# A nanobody on the helical flank of a leucine-rich repeat protein

The surface this nanobody covers consists of two helices and the loops that follow them, mixing basic side chains, amides, exposed backbone and hydrophobic spots. It belongs to a leucine-rich repeat protein from Pirellulaceae, of which the sequence may represent one domain.

Target sequence: MPKEPDPVEIVEFLKSQGVHIRMRKSGQVHTLDFSDCDWKPDDHSIHQLEVLQNLEVLNCEQAPLTDAAVESILRHSGVKLLTLSGTGLSTEAIKRLRQNLIGCRIIA

Starting nanobody: EVQLVESGGGLVQPGGSLTLSCAASGSTVSKLLMAWYRQAPGKKRELVAGIAINGRTRYMDSVKGRFTISRDNAKNSVYLQMNSLRAEDTAVYYCTAEEFGEYTPDVKEYWGQGTLVTVSS

Structure prediction before any mutation:
């Protein structure tokens, strides 16, 4: 099956906020890096990002995330590098992510 | 201490099938994140397939639709069913397990000795 690009509206919104984005040739987002960006995702924004189909690198350093974000993050089953340092996630939430994200390095 | 023993490797022609098995001891597979990695000569080790504690699976793109990972709690084993094998699937295949501490943040990683799969005409 040919790969479909990620929704242009969400990609353009992220660009408008100054998020560091790396795109795949397919039009799917490879990298989202919020670490050097004034806009940070909260639990609601992370839920909206579930539409991204093939995310590989996700840096949410200092983002105002809580344990409610765990299920949304788990939807990105192909993530290989996940940064969550400085978020509001509990030790138990981080452990649950480690247990359920196959082949993913988690920096918390 | 978790021990992992792979079996089922061998020589097979292109288009053929093999089933790899990984028998675990020292813990139950339902408490482990289990995966298969492979390493071809001159190449880096790469994730082939995995099964998480919650049962979700992950496959590398080149094996999707051809390989299936499964877990059998009664036999304390994980399997990799490999169909439509290609020359590029030739590698040593390793079973791996991640064990998570109950009261600590520690993660212990275990590797089997590997089983060779050769796909050649």
């Amino acid at each position: 099956m040919p790969k479909e690009p990620d929704p242009v509206e969400i990609v353009e919104f992220l660009k408008s906020q100054g998020v560091h984005i790396r795109m795949r040739k397919s039009g799917q987002v490879h990298t989202l890096d919020f670490s050097d960006c004034d806009w940070k995702p909260d639990d609601h924004s992370i839920h909206q990002l579930e539409v991204l189909q093939n995310l590989e690198v996700l840096n949410c350093e200092q983002a105002p995330l809580t344990d409610a974000a765990v299920e949304s993050i788990l939807r990105h089953s192909g993530v290989k590098l996940l940064t969550l340092s400085g978020t509001g996630l509990s030790t138990e939430a981080i452990k649950r992510l480690r247990q359920n994200l196959i082949g993913c390095r988690i920096i918390a | 201490e978790v021990q992992l023993v792979e079996s089922g490797g061998g020589l097979v022609q292109p288009g053929g099938s093999l089933t790899l098995s990984c028998a675990a001891s020292g813990s139950t597979v339902s408490k482990l994140l289990m995966a298969w990695y492979r390493q071809a000569p001159g190449k880096k080790r790469e994730l082939v397939a995995g099964i998480a504690i919650n049962g979700r699976t992950r496959y590398m793109d080149s094996v999707k639709g051809r390989f299936t990972i499964s877990r059998d709690n009664a036999k304390n084993s994980v399997y990799l069913q490999m169909n439509s094998l290609r020359a590029e699937d030739t590698a040593v295949y390793y079973c791996t397990a991640e064990e998570f501490g109950e009261y600590t943040p520690d993660v212990k990683e275990y590797w089997g000795q590997g089983t060779l799969v050769t796909v050649s005409s």

Residues are numbered sequentially along each chain, not by an antibody scheme. Nothing here has been measured: all structures and effects on binding are computed predictions. Each design modifies the current lead, the best design so far, and its replacements carry forward only if it takes that place.

## CDR2 and the end of the target helix

The first design has asparagine in place of both Ala52 and Ile53 in CDR2, and alanine in place of Gly101 in CDR3. It is far inferior by the score. In the starting nanobody, Ala52 rests against target Asn100 and Ile102, Ile53 pairs backbone to backbone with target Gln99, and Gly101 makes a backbone hydrogen bond to target Lys95. The variant cannot be placed reliably, so no particular contact can be blamed.

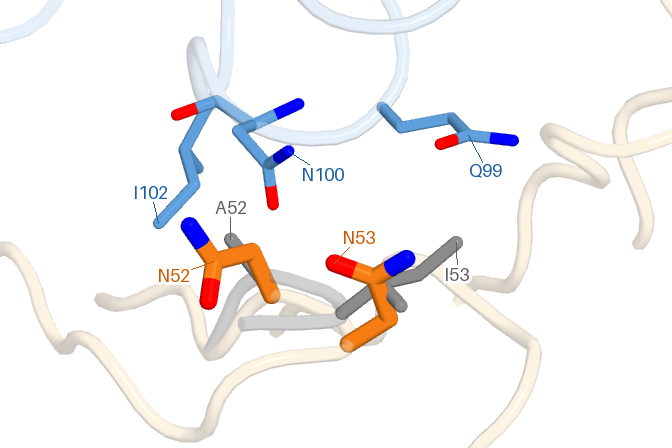
Asparagine in place of Ala52 and Ile53, overlaid on the earlier pose near target Gln99, Asn100 and Ile102, with old side chains gray, new ones orange and target residues blue. Throughout, dashed lines are the polar contacts of just the one model drawn; the text counts only contacts that most of the models share.

Lysine in place of Arg58 in CDR2 leaves the score about level, and the starting nanobody remains the current lead. Lysine keeps arginine's packing and hydrogen bond at target Ile102, but gives up those at Gly78. It also escapes the like charge of target Lys80, which may offset the loss.

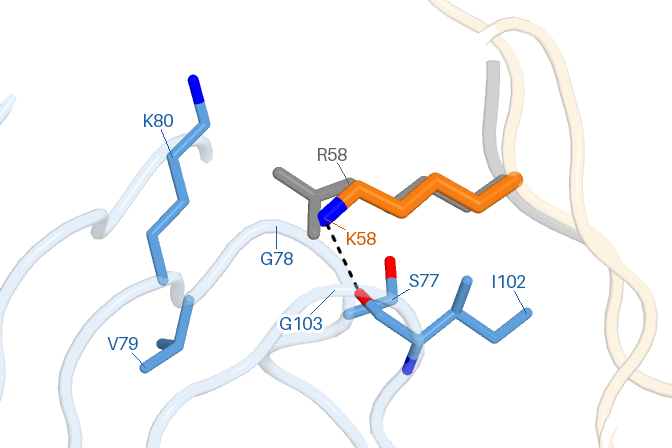
Lysine in place of Arg58, beside target Gly78, Lys80 and Ile102.

With asparagine in place of Arg58 and tyrosine in place of Phe100 in CDR3, the design scores as far inferior. Asparagine may be too short to reach the target backbone, and the added hydroxyl may disturb the ring's fit against target Arg98 and Gln99. Without a dependable pose, both remain conjectures.

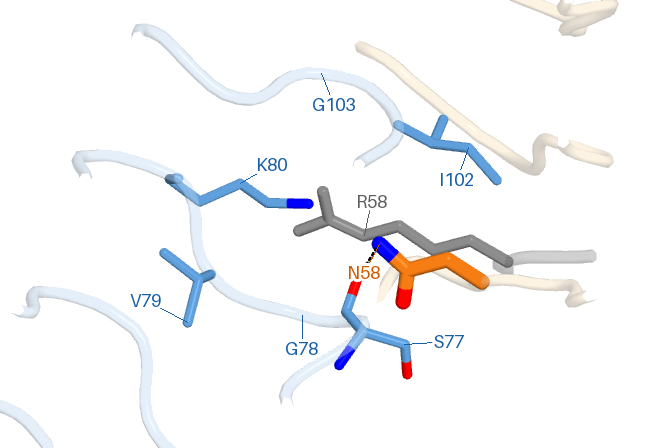
Asparagine in place of Arg58, with target Gly78, Lys80 and Ile102.

Glutamate in place of Asn54 in CDR2 is superior by the score and gives a new current lead. It preserves the packing and hydrogen bonds with target Asn100 while adding a salt bridge to Arg96. Binder Arg56 also gains a salt bridge, to target Glu71. A carboxylate appears well suited here, since it can accept hydrogen bonds and pair with a positive charge at once.

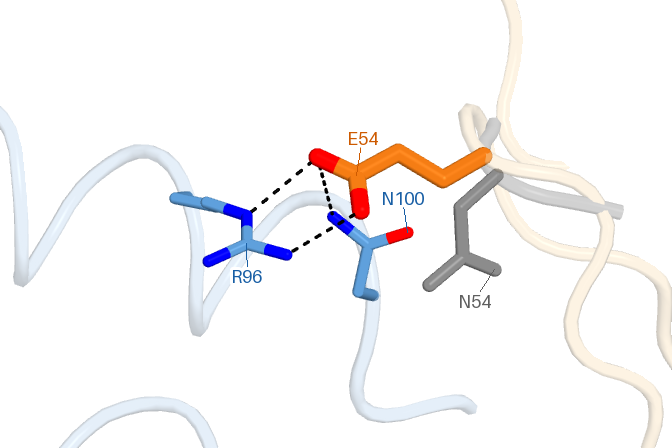
Glutamate in place of Asn54, beside target Arg96 and Asn100.

Threonine in place of Glu54 proves far inferior by the score. The shorter, neutral residue still hydrogen-bonds to target Asn100, but loses the backbone bond there and the bridge to Arg96. Binder Arg56 parts from target Glu71 and Leu74. A new backbone hydrogen bond between binder Pro105 and target Arg98 apparently cannot compensate.

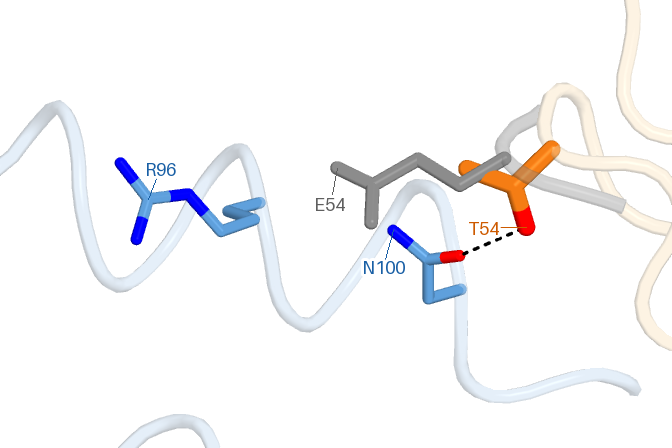
Threonine in place of Glu54, beside target Arg96 and Asn100.

## CDR3 and the rim of the interface

The next design combines lysine in place of Arg58 with two CDR3 replacements, arginine in place of Glu98 and alanine in place of Thr104. By the score it is inferior. Lysine again holds target Ile102 and releases Gly78. Neither CDR3 position touches the target consistently, before or after, so the contacts leave the decline unexplained.

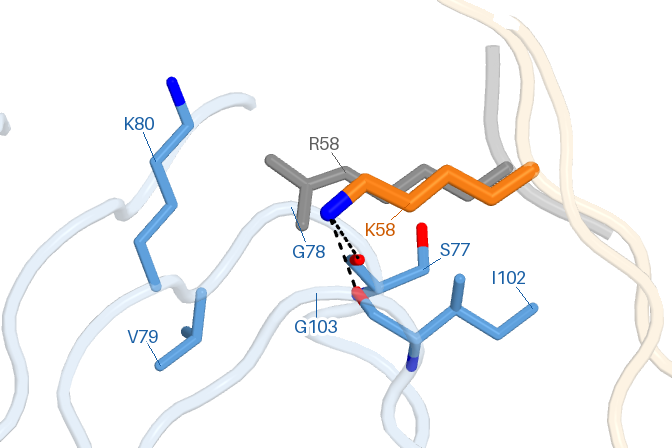
Lysine in place of Arg58, near target Gly78 and Ile102.

Alanine in place of Thr104, taken alone, also scores as inferior. Neither residue makes a lasting contact, but binder Glu102 loses its backbone hydrogen bond to target Lys95. This suggests an indirect effect through the shape of the loop.

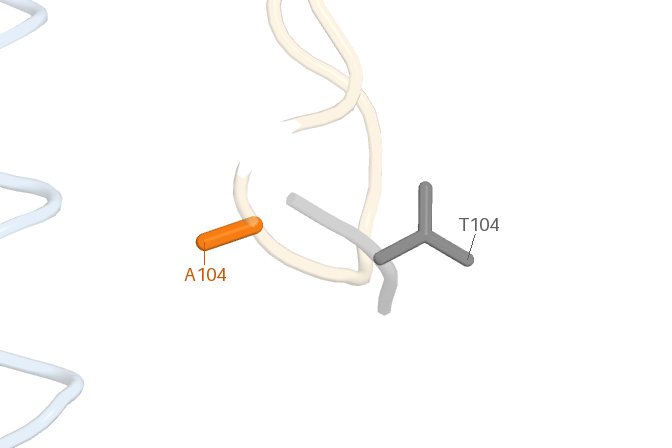
Alanine in place of Thr104, with the old binder overlaid on the new pose and no target residue near enough to draw.

Glycine in place of Tyr103, with alanine in place of both Thr104 and Pro105, is superior by the score, and all three replacements enter the current lead. This stretch previously had no stable hold on the target. Now Ala104 nestles against target Thr91 and Ile94 and makes a backbone hydrogen bond to Arg98, which binder Ala105 grazes; Gly103 has no regular partner. Since Ala104 alone is unfavorable, removing the neighboring bulky ring and rigid proline plausibly lets the loop settle onto the helix.

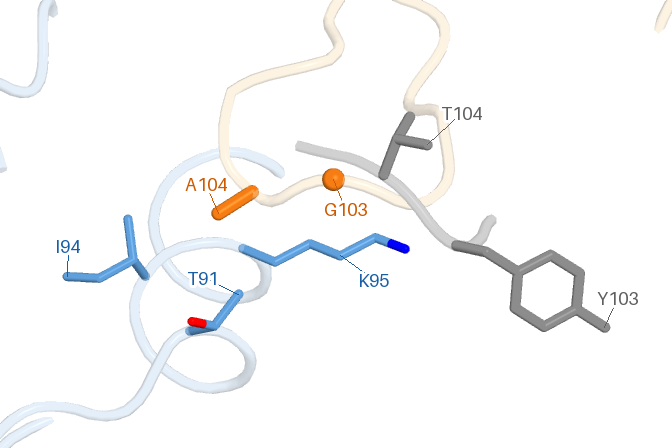
Alanine in place of Thr104 and glycine in place of Tyr103, with the old binder overlaid on the new pose near target Thr91, Ile94 and Lys95.

## Along the basic helix

Tyrosine in place of Glu54 yields a far inferior score. The ring only skims target Gln99 and Asn100, and glutamate's salt bridge and hydrogen bonds disappear. The disturbance seems to spread along CDR2: Ile53 loses its backbone pairing with target Gln99, and binder Arg56 leaves target Glu71 and Leu74.

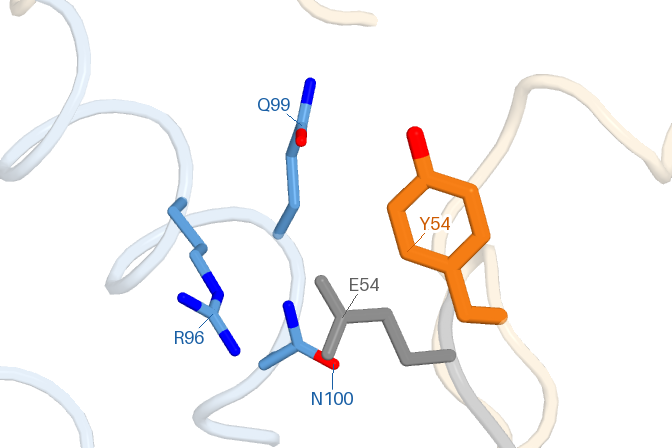
Tyrosine in place of Glu54, near target Arg96, Gln99 and Asn100.

A design with proline in place of Phe100 is inferior by the score. Phenylalanine lies against target Arg98 and Gln99, whereas proline meets Lys95 and Gln99. The adjacent binder Gly101 loses its backbone hydrogen bond to target Lys95, perhaps because proline restricts the loop's geometry.

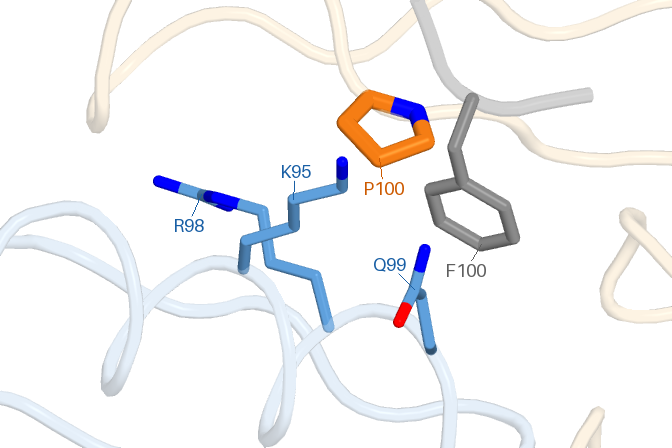
Proline in place of Phe100, with target Lys95, Arg98 and Gln99.

Arginine in place of Glu54 is far inferior by the score. It makes only glancing contact with target Arg96 and Asn100, and probably faces repulsion where glutamate found attraction. Binder Arg56 trades its bridge with target Glu71 for a hydrogen bond to the Leu74 backbone, and binder Gly101 releases target Lys95. Every alternative to glutamate tried here lacks the Arg96 bridge, which points to the value of negative charge.

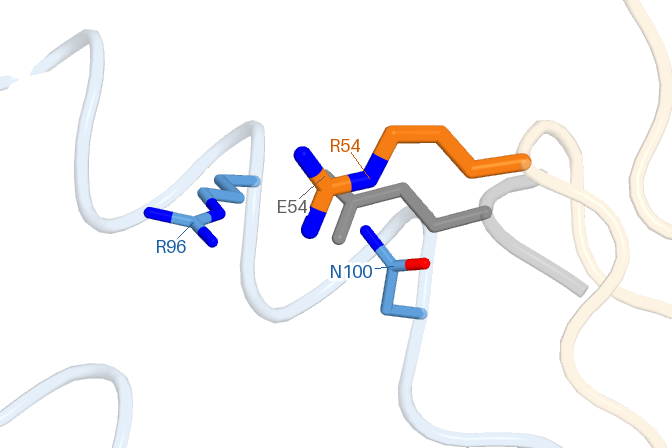
Arginine in place of Glu54, beside target Arg96 and Asn100.

With aspartate in place of Ala105, the score is essentially unchanged and the current lead stands. A faint touch on target Arg98 becomes a salt bridge, yet predicted binding does not benefit. An ion pair at the rim may only just repay the cost of shedding water.

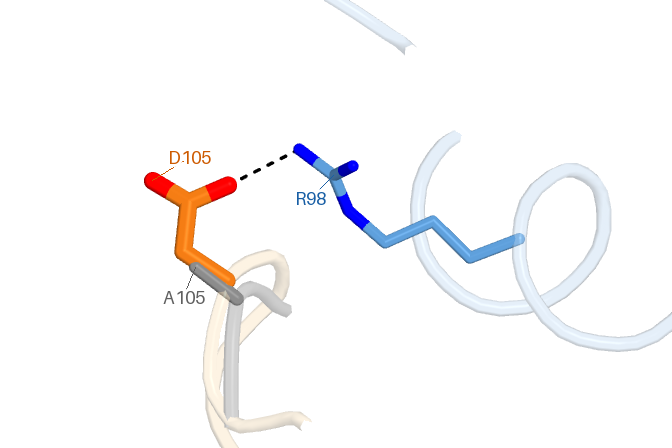
Aspartate in place of Ala105, beside target Arg98.

## Around target Leu74 and Ile102

Glutamate in place of Arg56, phenylalanine in place of Arg58 and tyrosine in place of Phe100 together score as far inferior. In the current lead, Arg56 pairs with target Glu71, which glutamate could repel, and Arg58 donates hydrogen bonds that phenylalanine cannot. No trustworthy pose emerges, however, and the three effects cannot be separated.

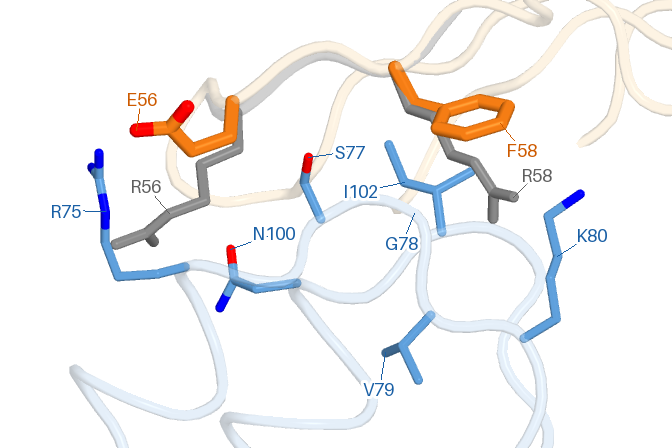
Phenylalanine in place of Arg58 and glutamate in place of Arg56, near target Arg75, Gly78, Asn100 and Ile102.

Tyrosine in place of Arg56, with lysine in place of Arg58, is superior by the score, and this design becomes the current lead. Tyrosine forgoes the bridge to target Glu71, but lies against Leu74 and Asn100 and removes a positive charge from beside Arg96. Lysine retains the hold on target Ile102 while avoiding Lys80. Aromatic packing and reduced repulsion may explain the gain; lysine alone made little difference earlier, but tyrosine is not tested separately.

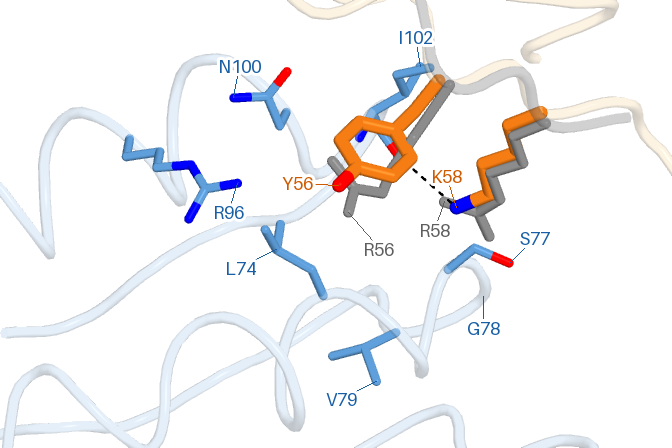
Tyrosine in place of Arg56 and lysine in place of Arg58, with target Leu74, Arg96, Asn100 and Ile102.

Another design has asparagine in place of Tyr56, arginine in place of Lys58 and proline in place of Ala105. Its score is inferior. Asparagine exchanges the ring's packing for a hydrogen bond to the backbone of target Asn100, and arginine regains target Gly78 at the price of approaching Lys80. Binder Ala104 also lifts off target Ile94, so reduced nonpolar contact is one possible cause.

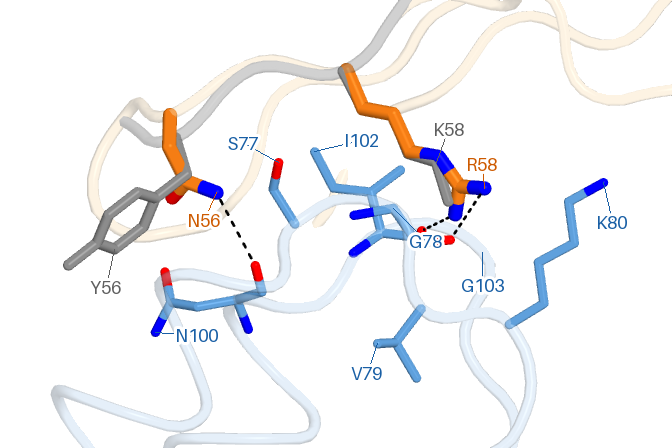
Arginine in place of Lys58 and asparagine in place of Tyr56, near target Gly78, Lys80, Asn100 and Ile102.

Tryptophan in place of Lys58, glutamate in place of Gly103 and glutamine in place of Ala105 score on a par with the current lead and are not retained. Tryptophan leans on target Lys80 and Ile102, perhaps making up for lysine's lost hydrogen bond. In CDR3, Glu103 finds no steady partner, Gln105 merely brushes target Arg98, and Ala104 again leaves target Ile94.

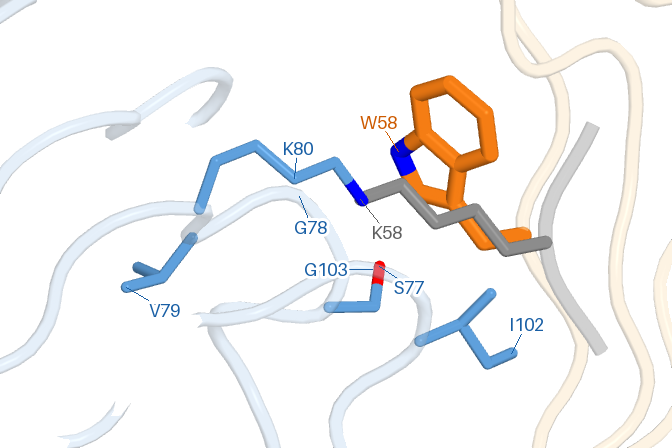
Tryptophan in place of Lys58, beside target Lys80 and Ile102.

Phenylalanine in place of Leu33 in CDR1 is far inferior by the score. Like leucine it touches target Ile102, and it also reaches Gln99, but the binder's framework Leu47 loses contact with Ile102. The larger ring may wedge apart a closely fitted hydrophobic cluster.

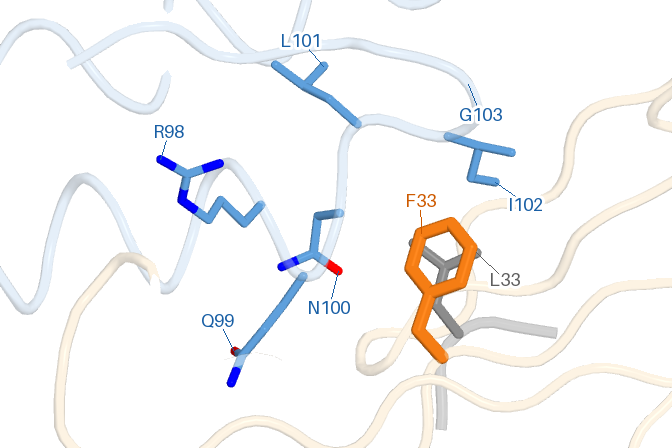
Phenylalanine in place of Leu33, near target Gln99 and Ile102.

With proline in place of Gly50 and phenylalanine in place of Tyr56, both in CDR2, the score is far inferior. Proline presses on target Ile102, which glycine scarcely reached, while phenylalanine keeps target Leu74 but loses Asn100. Binder Ala52 loses its packing on target Ile102, and Ile53 and Lys58 lose their hydrogen bonds to the target backbone. New contacts, including binder Asp61 against target Lys3, suggest a shifted fit, though neither replacement can be singled out.

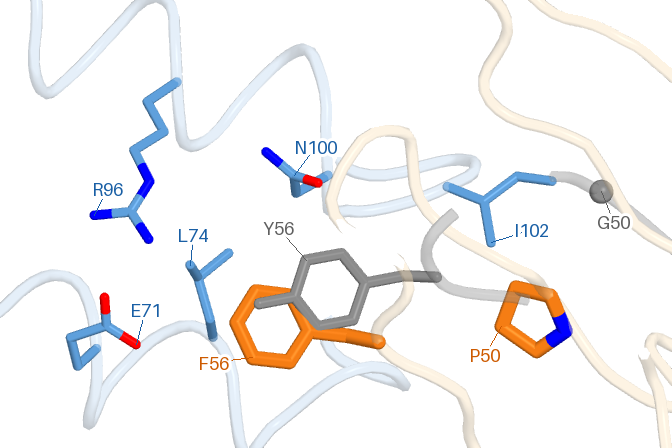
Phenylalanine in place of Tyr56 and proline in place of Gly50, with target Leu74, Asn100 and Ile102.

## The interface as a whole

The best design overall carries Glu54, Tyr56, Lys58, Gly103, Ala104 and Ala105. It is far superior to the starting nanobody by the score, and its interface is predicted with confidence.

Final sequence: EVQLVESGGGLVQPGGSLTLSCAASGSTVSKLLMAWYRQAPGKKRELVAGIAIEGYTKYMDSVKGRFTISRDNAKNSVYLQMNSLRAEDTAVYYCTAEEFGEGAADVKEYWGQGTLVTVSS

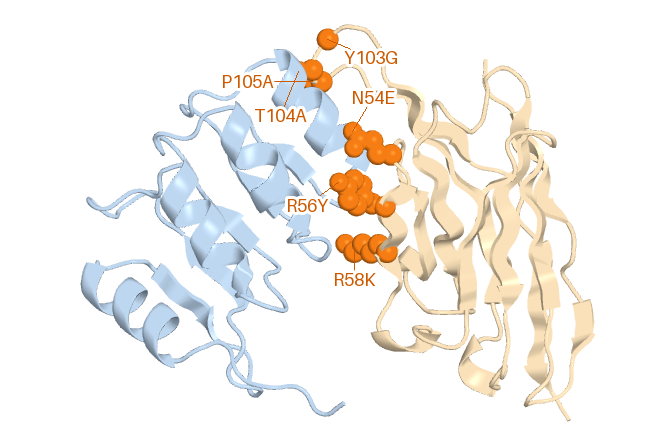
The final complex, with the target pale blue, the binder pale orange and side chains that differ from the start as orange spheres.

The predictions favor a binder that surrounds target Ile102 with modest nonpolar side chains, here Leu33, Leu47 and Ala52, and preserves the backbone hydrogen bonds from Ile53 to target Gln99 and from Gly101 and Glu102 to target Lys95. They prefer glutamate at binder position 54, facing target Arg96 and Asn100, and aromatic rings at Tyr56 and Phe100. Position 58 accepts lysine or arginine, and tryptophan in one combination. Small residues at 103 and 104, introduced together with removal of Pro105, appear to bring CDR3 against the helix.

The changes to avoid, on the same predictions, are loss of the acid at 54, extra bulk at 33, proline at 100 and alanine at 104 without its neighboring replacements. An added contact is no guarantee of better predicted binding, particularly when it disturbs the packing and backbone bonds already in place.